The target is a 3'-5' exonuclease from Rhodobacterales.

Target sequence: MFPDRESELVALSQWAQLLRSDGIEPDEIAVLVRSEELVEEFSDFDKFVLLPMHEAKGAEFRAVAVAALDHDKLPDEGRIYAARDEPQLDEVMATERHLLYVAATRARDHLWLSGVEPISEFLADILEAAARS

Starting minibinder: SKERLKELIERAFLLFLGQWAKDNGLLSDYYFEKSGFRGIKEIFNEFMELLEETDDPEEMREIIERFFDEFGLYDAFEEIYEEFEEVLQ

This is the structural model for those sequences.
């Protein structure tokens, strides 16, 4: 997890460079983020397959980065605010977690997960599970 | 319902990624070795298929318990196990 977006972008760039040095081509690397606005923030990665998470369904890549897993980005803050009761909120949480699952499972060989503090609770859960093992 | 059960399995998979990443020393970057990740993904797909083939709660419970046992989904997943129990009742 990173203190700011610039740090995340630098680290992700270094990770992508390692993949390239190992012979992985740009069209075999996907960078997946929650929204079109975030795609714009990650435009330096447009030589790779740069997409919103929902557009990656059905595709597969040697390497996938799922980035910008921030507390107000995943689950999508707008969908959280639109939920009018607890059942609707539960449904939003479930479908947003499913997006992360779909994004992560697009990877064949290499997976990167990152976010800017405060991070998404979904990413925090993954890190907590790692600490317990 | 099977929709809820699928959600819990996907959640368990994501938590397992964290556990697997720590075992490989790649936690901060989540860089996974090629062969290990593909195998784990295939195993989860097999569990999803087995759950789709039955509506018997006792068979579902047995499949889920095998899943937890076989992959060492231990202390970090105890909360999810209780949610499985609730769904199966």
């Amino acid at each position: 997890m990173f203190p700011d977006r610039e740090s995340e972008l630098v680290a992700l760039s270094q990770w992508a460079q390692l993949l390239r040095s190992d012979g992985i081509e740009p069209d075999e690397i996907a960078v997946l983020v929650r929204s079109e606005e975030l795609v714009e923030e990650f435009s330096d990665f447009d030589k790779f397959v740069l997409l919103p998470m929902h557009e990656a369904k059905g595709a597969e890549f040697r390497a996938v980065a799922v980035a910008a897993l921030d507390h107000d980005k995943l689950p999508d803050e707008g969908r959280i605010y639109a939920a009018r009761d607890e059942p609707q909120l539960d449904e939003v949480m479930a479908t947003e977690r499913h997006l992360l699952y779909v994004a992560a499972t697009r990877a064949r060989d290499h997976l990167w997960l990152s976010g800017v503090e405060p991070i998404s609770e979904f990413l925090a859960d993954i890190l907590e599970a790692a600490a317990r093992s | 319902s099977k929709e809820r059960l699928k959600e819990l399995i996907e959640r368990a998979f994501l938590l397992f990624l964290g556990q697997w990443a720590k075992d490989n020393g790649l936690l901060s970057d989540y860089y996974f070795e090629k062969s290990g990740f593909r195998g784990i993904k295939e195993i989860f797909n097999e569990f999803m298929e087995l759950l789709e083939e039955t509506d018997d709660p006792e068979e579902m419970r047995e499949i889920i318990e095998r899943f937890f046992d076989e992959f060492g989904l231990y202390d970090a997943f105890e909360e999810i196990y209780e949610e499985f129990e609730e769904v199966l009742q």

All structures and outcomes below are unverified predictions from a structural model, not measurements.

## Variant 1: L14W

L14, in the binder's first helix, lay against target L100, Y101 and I126. With L14W the modelled interface deteriorated sharply. No reliable binding arrangement emerged, probably because the indole ring was too bulky for this hydrophobic site.

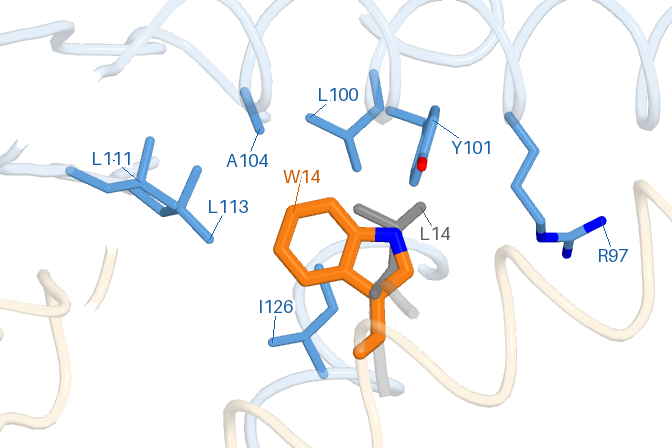
L14W near target L100, Y101 and I126, with the old side chain gray, the new one orange and target residues blue. Here and below, any dashes link polar atoms that lie close in one sampled model; the text goes by what most predictions agree on, which may be fewer bonds.

## Variant 2: G18R

G18, a turn further along the helix, only grazed target I126 and A130. G18R was predicted to be highly damaging, and the model could not place the binder with confidence. Glycine likely let the helix approach the target too closely to leave room for arginine.

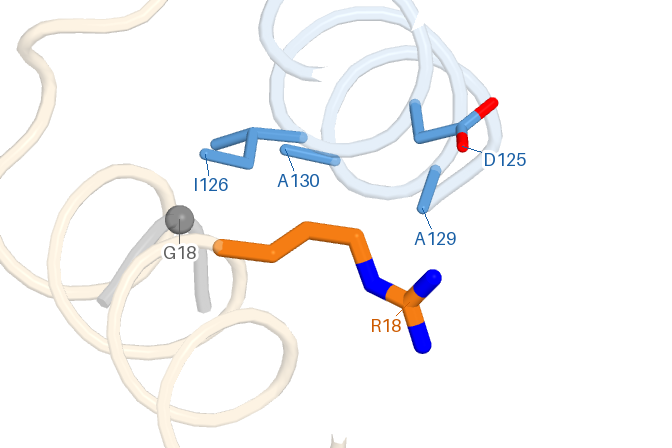
G18R with target D125, I126, A129 and A130.

## Variant 3: K34V

K34, in the binder's second strand, touched target D109 and sat near the similarly charged target R62. K34V ranked better and became the current lead. The binder shifted, bringing V34 against target L111. Its Y30, Y31 and F32 gained contacts with target F2, W112 and L113, respectively, while Y31 left target H110. Removing the repulsion and adding a β-branched residue, well suited to strands, may both have helped.

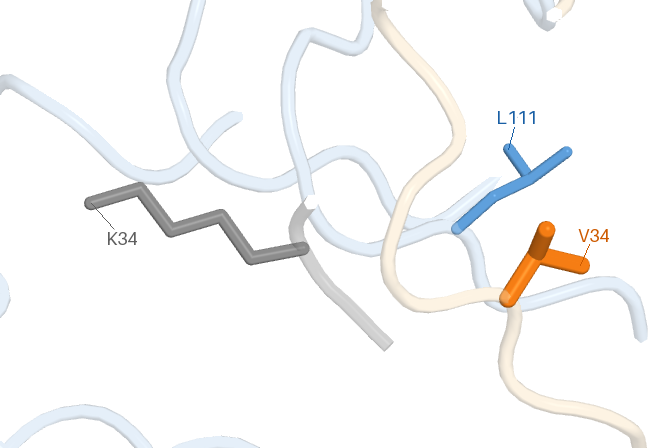
K34V beside target L111, with the old binder laid onto the new pose.

## Variant 4: F37M

F37, in the binder's second helix, rested on target T105, A107, R108 and L111. F37M strengthened the modelled interaction and was carried forward. M37 touched target A107, D109 and L111, and the backbones of both M37 and binder G36 hydrogen-bonded to that of D109. Although binder R38 and F44 lost some packing, the slimmer, flexible methionine seemingly let the main chains meet.

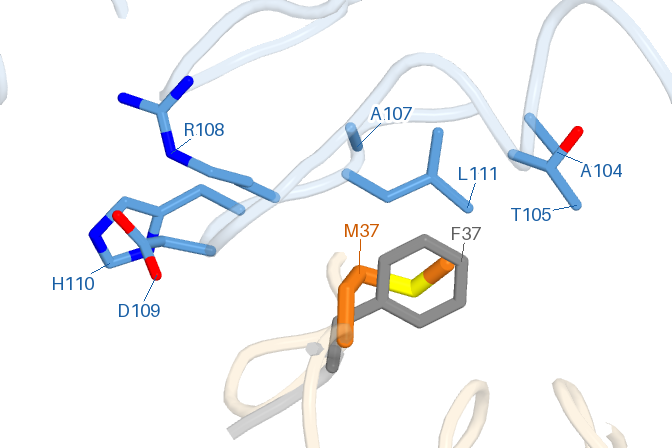
F37M among target T105, A107, R108, D109 and L111.

## Variant 5: V34N

In the current lead, binder V34 shared a backbone hydrogen bond with target L111. Predicted binding was weaker with V34N, which was dropped. N34 kept that bond, but backbone bonds from binder D29 to target M1 and from binder G36 to target D109 disappeared. Asparagine favors strands less than valine does, which may have loosened the pairing on either side.

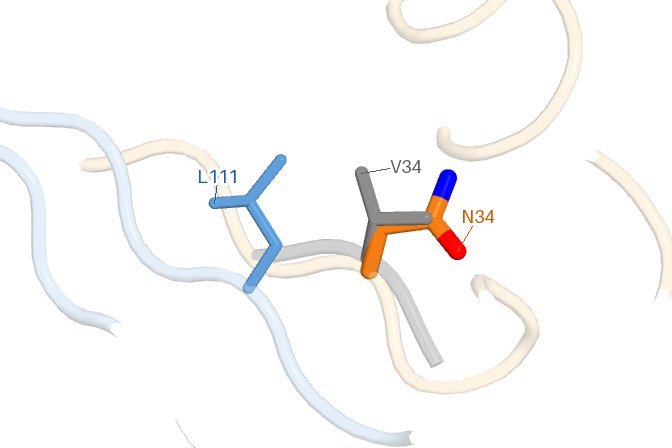
V34N next to target L111.

## Variant 6: E10M

E10, in the binder's first helix, hydrogen-bonded to target H98 and leaned on both H98 and Y101. E10M ranked worse than the current lead. Methionine preserved the packing but could not replace the carboxylate's hydrogen bond, the likeliest reason for the decline. Further along, binder K22 also lost contact with target A130.

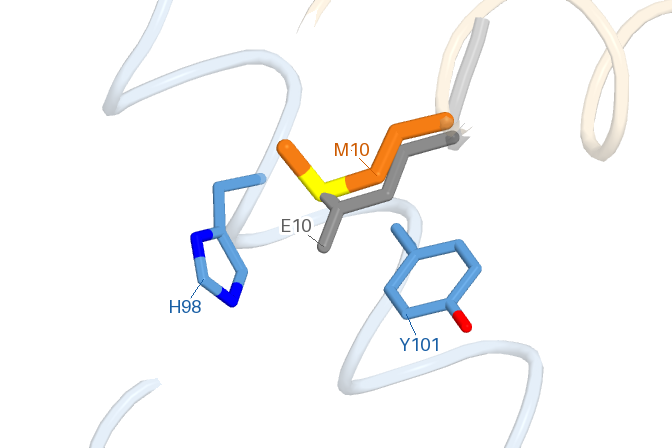
E10M with target H98 and Y101.

## Variant 7: K22R and E33H

Binder K22 hydrogen-bonded to the backbone of target A130, A131 and S133, while E33, in the binder's second strand, hydrogen-bonded to target W15. Together, K22R and E33H were predicted to be tolerated, with no clear gain, so the current lead stayed. R22 bonded to the backbone of target R132 instead, and H33 rested on W15 without a hydrogen bond. Binder S35 gained a bond to target H110. These exchanges may have roughly cancelled out.

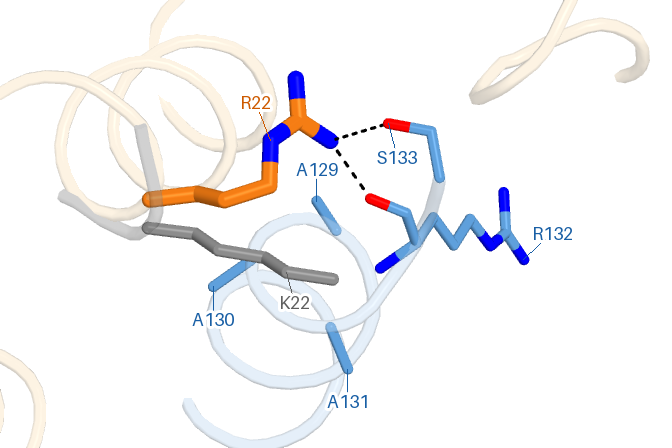
K22R near target A129 through S133.

## Variant 8: Q19M

Q19, in the binder's first helix, touched the target's last residue, S133. The modelled interface improved with Q19M, making this variant the current lead. M19 touched the same serine, and binder K22 lost its hydrogen bond and packing with target A130. Methionine is favorable in helices, but the contacts did not explain the gain.

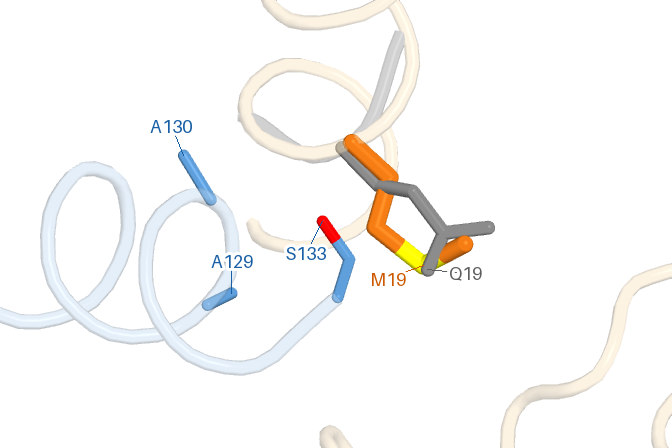
Q19M with target A129, A130 and S133.

## Variant 9: I43V

I43, in the binder's second helix, had no lasting contact with the target. I43V weakened the modelled interaction and was not kept. V43 was also out of reach of the target, yet binder L17 lost its contact with target L111. Removing a methyl group may have disturbed the internal packing that positions the binder's helices.

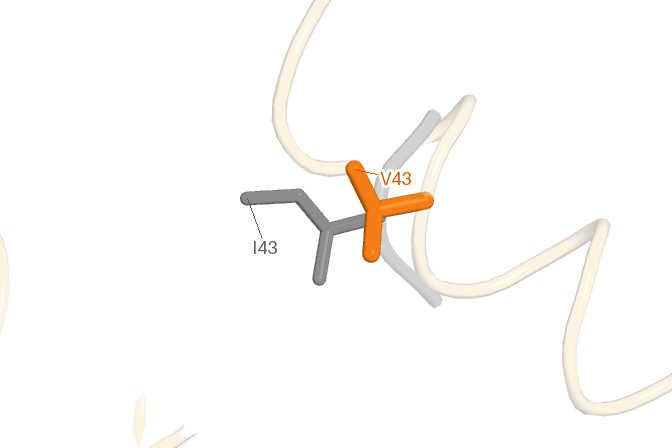
I43V, with no target residue close enough to be drawn.

## Variant 10: L15I

L15, in the binder's first helix, lay across target D125 and A129. The L15I variant ranked worse and was set aside. I15 reached only A129, and binder L14 and L17 lost contact with target R97 and L111, respectively. A new salt bridge from binder R11 to target D125 and new hydrogen bonds from binder K22 did not compensate. Isoleucine branches closer to the backbone, which probably fitted this helical site less well.

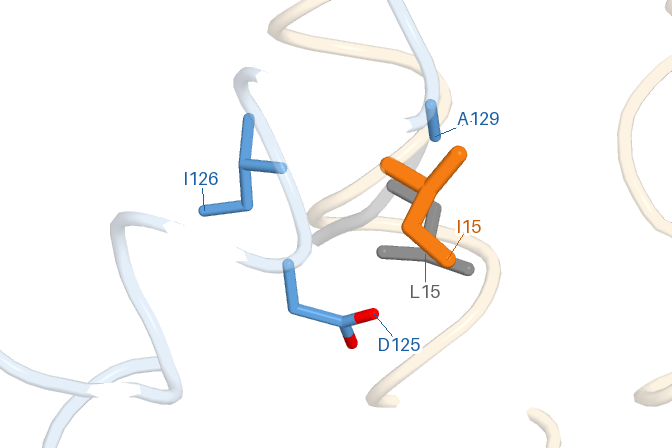
L15I near target D125, I126 and A129.

## Variant 11: L15I and E85L

This variant paired L15I, at the contact with target D125 and A129, with E85L in the binder's fourth helix, where E85 made no persistent target contact. Predicted binding was weaker, and neither mutation was retained. I15 again missed D125, while L85 stayed clear of the interface and binder R38 gained a contact with target R108. The result resembled L15I alone, suggesting no rescue by E85L.

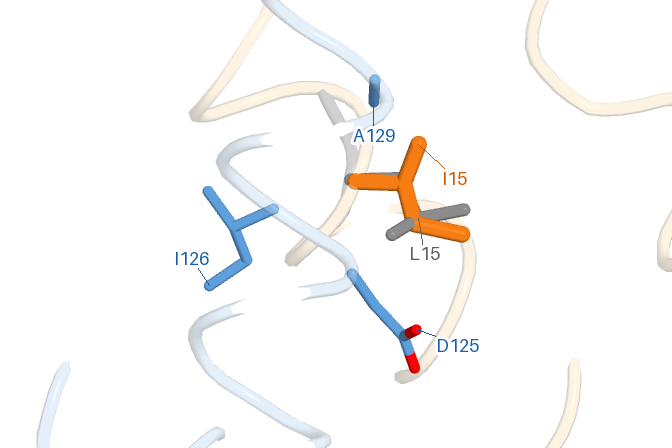
L15I with target D125, I126 and A129.

## Variant 12: E10M and L15I

Binder E10 bonded to target H98 and touched Y101, and binder L15 contacted target D125 and A129. Combining E10M with L15I made the modelled interaction much weaker, so the current lead stood. The H98 hydrogen bond and the D125 contact were both lost, as was the backbone bond from binder M37 to target D109. Binder E7 gained a salt bridge to target R97, and binder F77 reached target A129. Each mutation had been unfavorable alone, and their costs apparently accumulated.

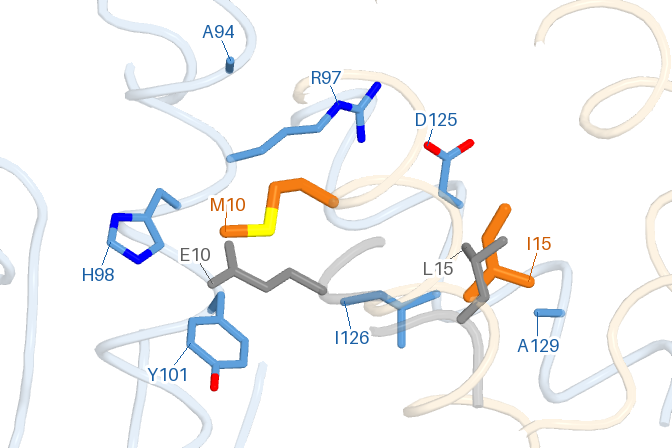
E10M and L15I with target H98, Y101, D125 and A129.

## Variant 13: R11K and E33S

R11, in the binder's first helix, pressed against target R97 despite their shared positive charge, and binder E33 both touched and hydrogen-bonded to target W15. R11K with E33S was predicted to be advantageous, and the pair entered the current lead. K11 remained against R97, still with a like charge. S33 only brushed target W15, L111 and W112, while binder S35 gained a hydrogen bond to target H110. The smaller serine may have eased the strand's fit, but neither mutation was tested alone, so neither could be credited.

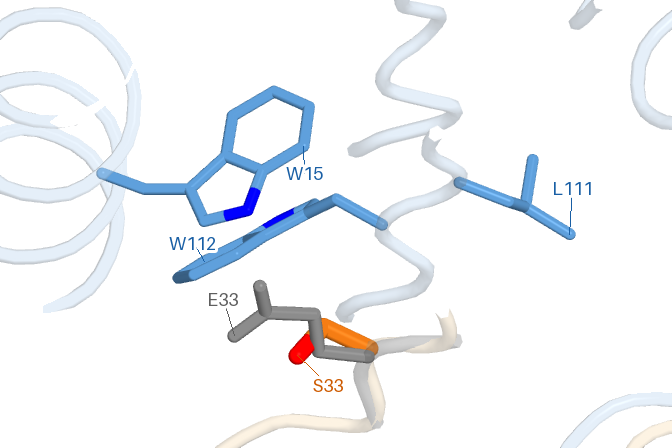
E33S near target W15, L111 and W112.

## Variant 14: E3M

E3, near the start of the binder's first helix, did not consistently reach the target. E3M left the ranking essentially unchanged and was not adopted. M3 formed no stable contact either, as expected for a position outside the interface.

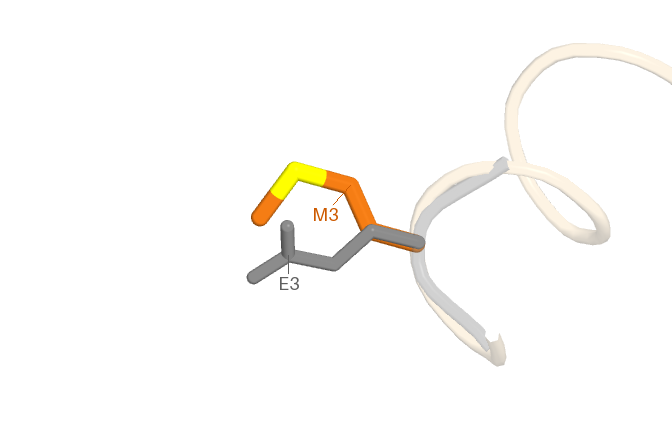
E3M, with no target residue near enough to appear.

## Variant 15: E10M

E10M was tried on the updated lead, where binder E10 still bonded to target H98 and touched H98 and Y101. The modelled interface deteriorated, and glutamate was kept. M10 retained the packing but lacked the hydrogen bond. With no other contacts changing, this supported the idea that the polar interaction mattered.

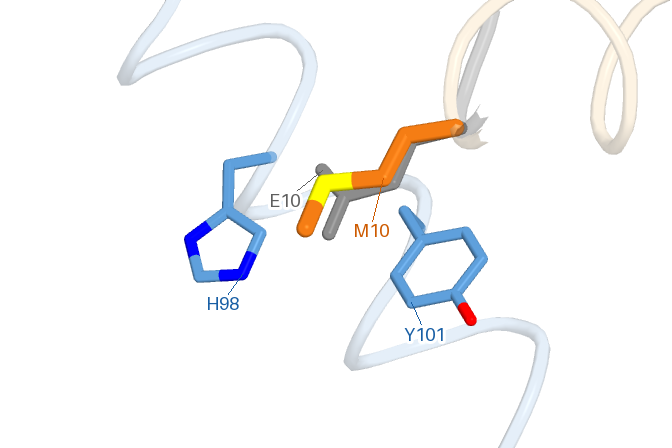
E10M beside target H98 and Y101.

## Variant 16: L27F and E70A

L27, in the binder's first strand, rested on target A130, whereas E70, in its third helix, had no regular target contact. The variant carrying L27F and E70A ranked far worse and was discarded. F27 touched target L127 as well as A130, and A70 remained away from the target. The ring may have crowded the site, or losing glutamate may have unsettled the binder; the contacts did not distinguish these possibilities.

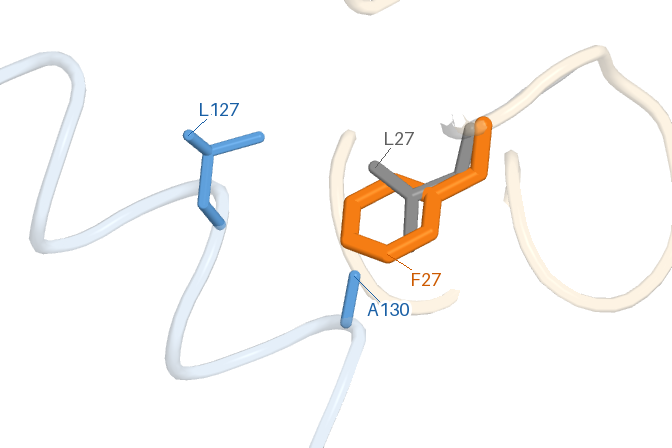
L27F with target L127 and A130.

## Final design

The best design came from variant 13 and carried R11K, Q19M, E33S, K34V and F37M. It ranked far better than the starting minibinder, with a confidently predicted interface.

Final sequence: SKERLKELIEKAFLLFLGMWAKDNGLLSDYYFSVSGMRGIKEIFNEFMELLEETDDPEEMREIIERFFDEFGLYDAFEEIYEEFEEVLQ

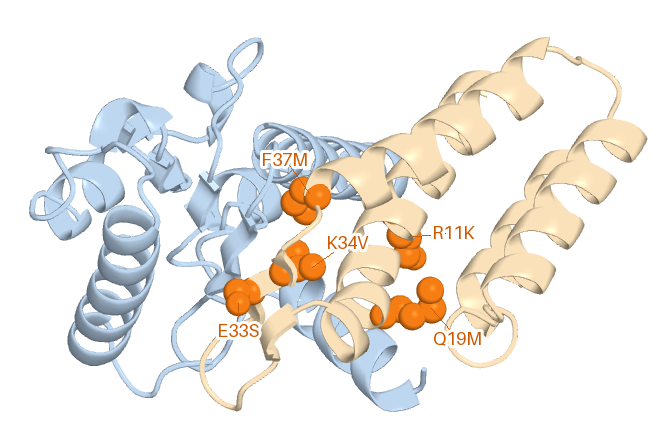
The final complex, with the target pale blue, the binder pale orange and side chains that differ from the start as orange spheres.

## What the predictions favor for this target

The predictions favored a binder helix lying across the target's helices. Leucine suited binder position 14, against target R97, L100 and I126, and position 15, against target D125 and A129. Binder F13 covered target Y101 and T105. Position 10 preferred glutamate, able to hydrogen-bond to target H98, while glycine suited the close approach at 18 and methionine did better than glutamine at 19.

They also favored backbone pairing along the target's exposed strand and adjoining loop, with binder F32 meeting target L113, V34 meeting L111, and G36 and M37 meeting D109. Strand-forming valine was preferred over lysine or asparagine at 34, and flexible methionine over phenylalanine at 37. Lysine at 11 and serine at 33 were supported only as a pair.

The changes to avoid, according to the predictions, were bulky side chains at binder positions 14 and 18, isoleucine at 15, loss of the hydrogen-bonding group at 10, shortening of I43, and L27F combined with E70A.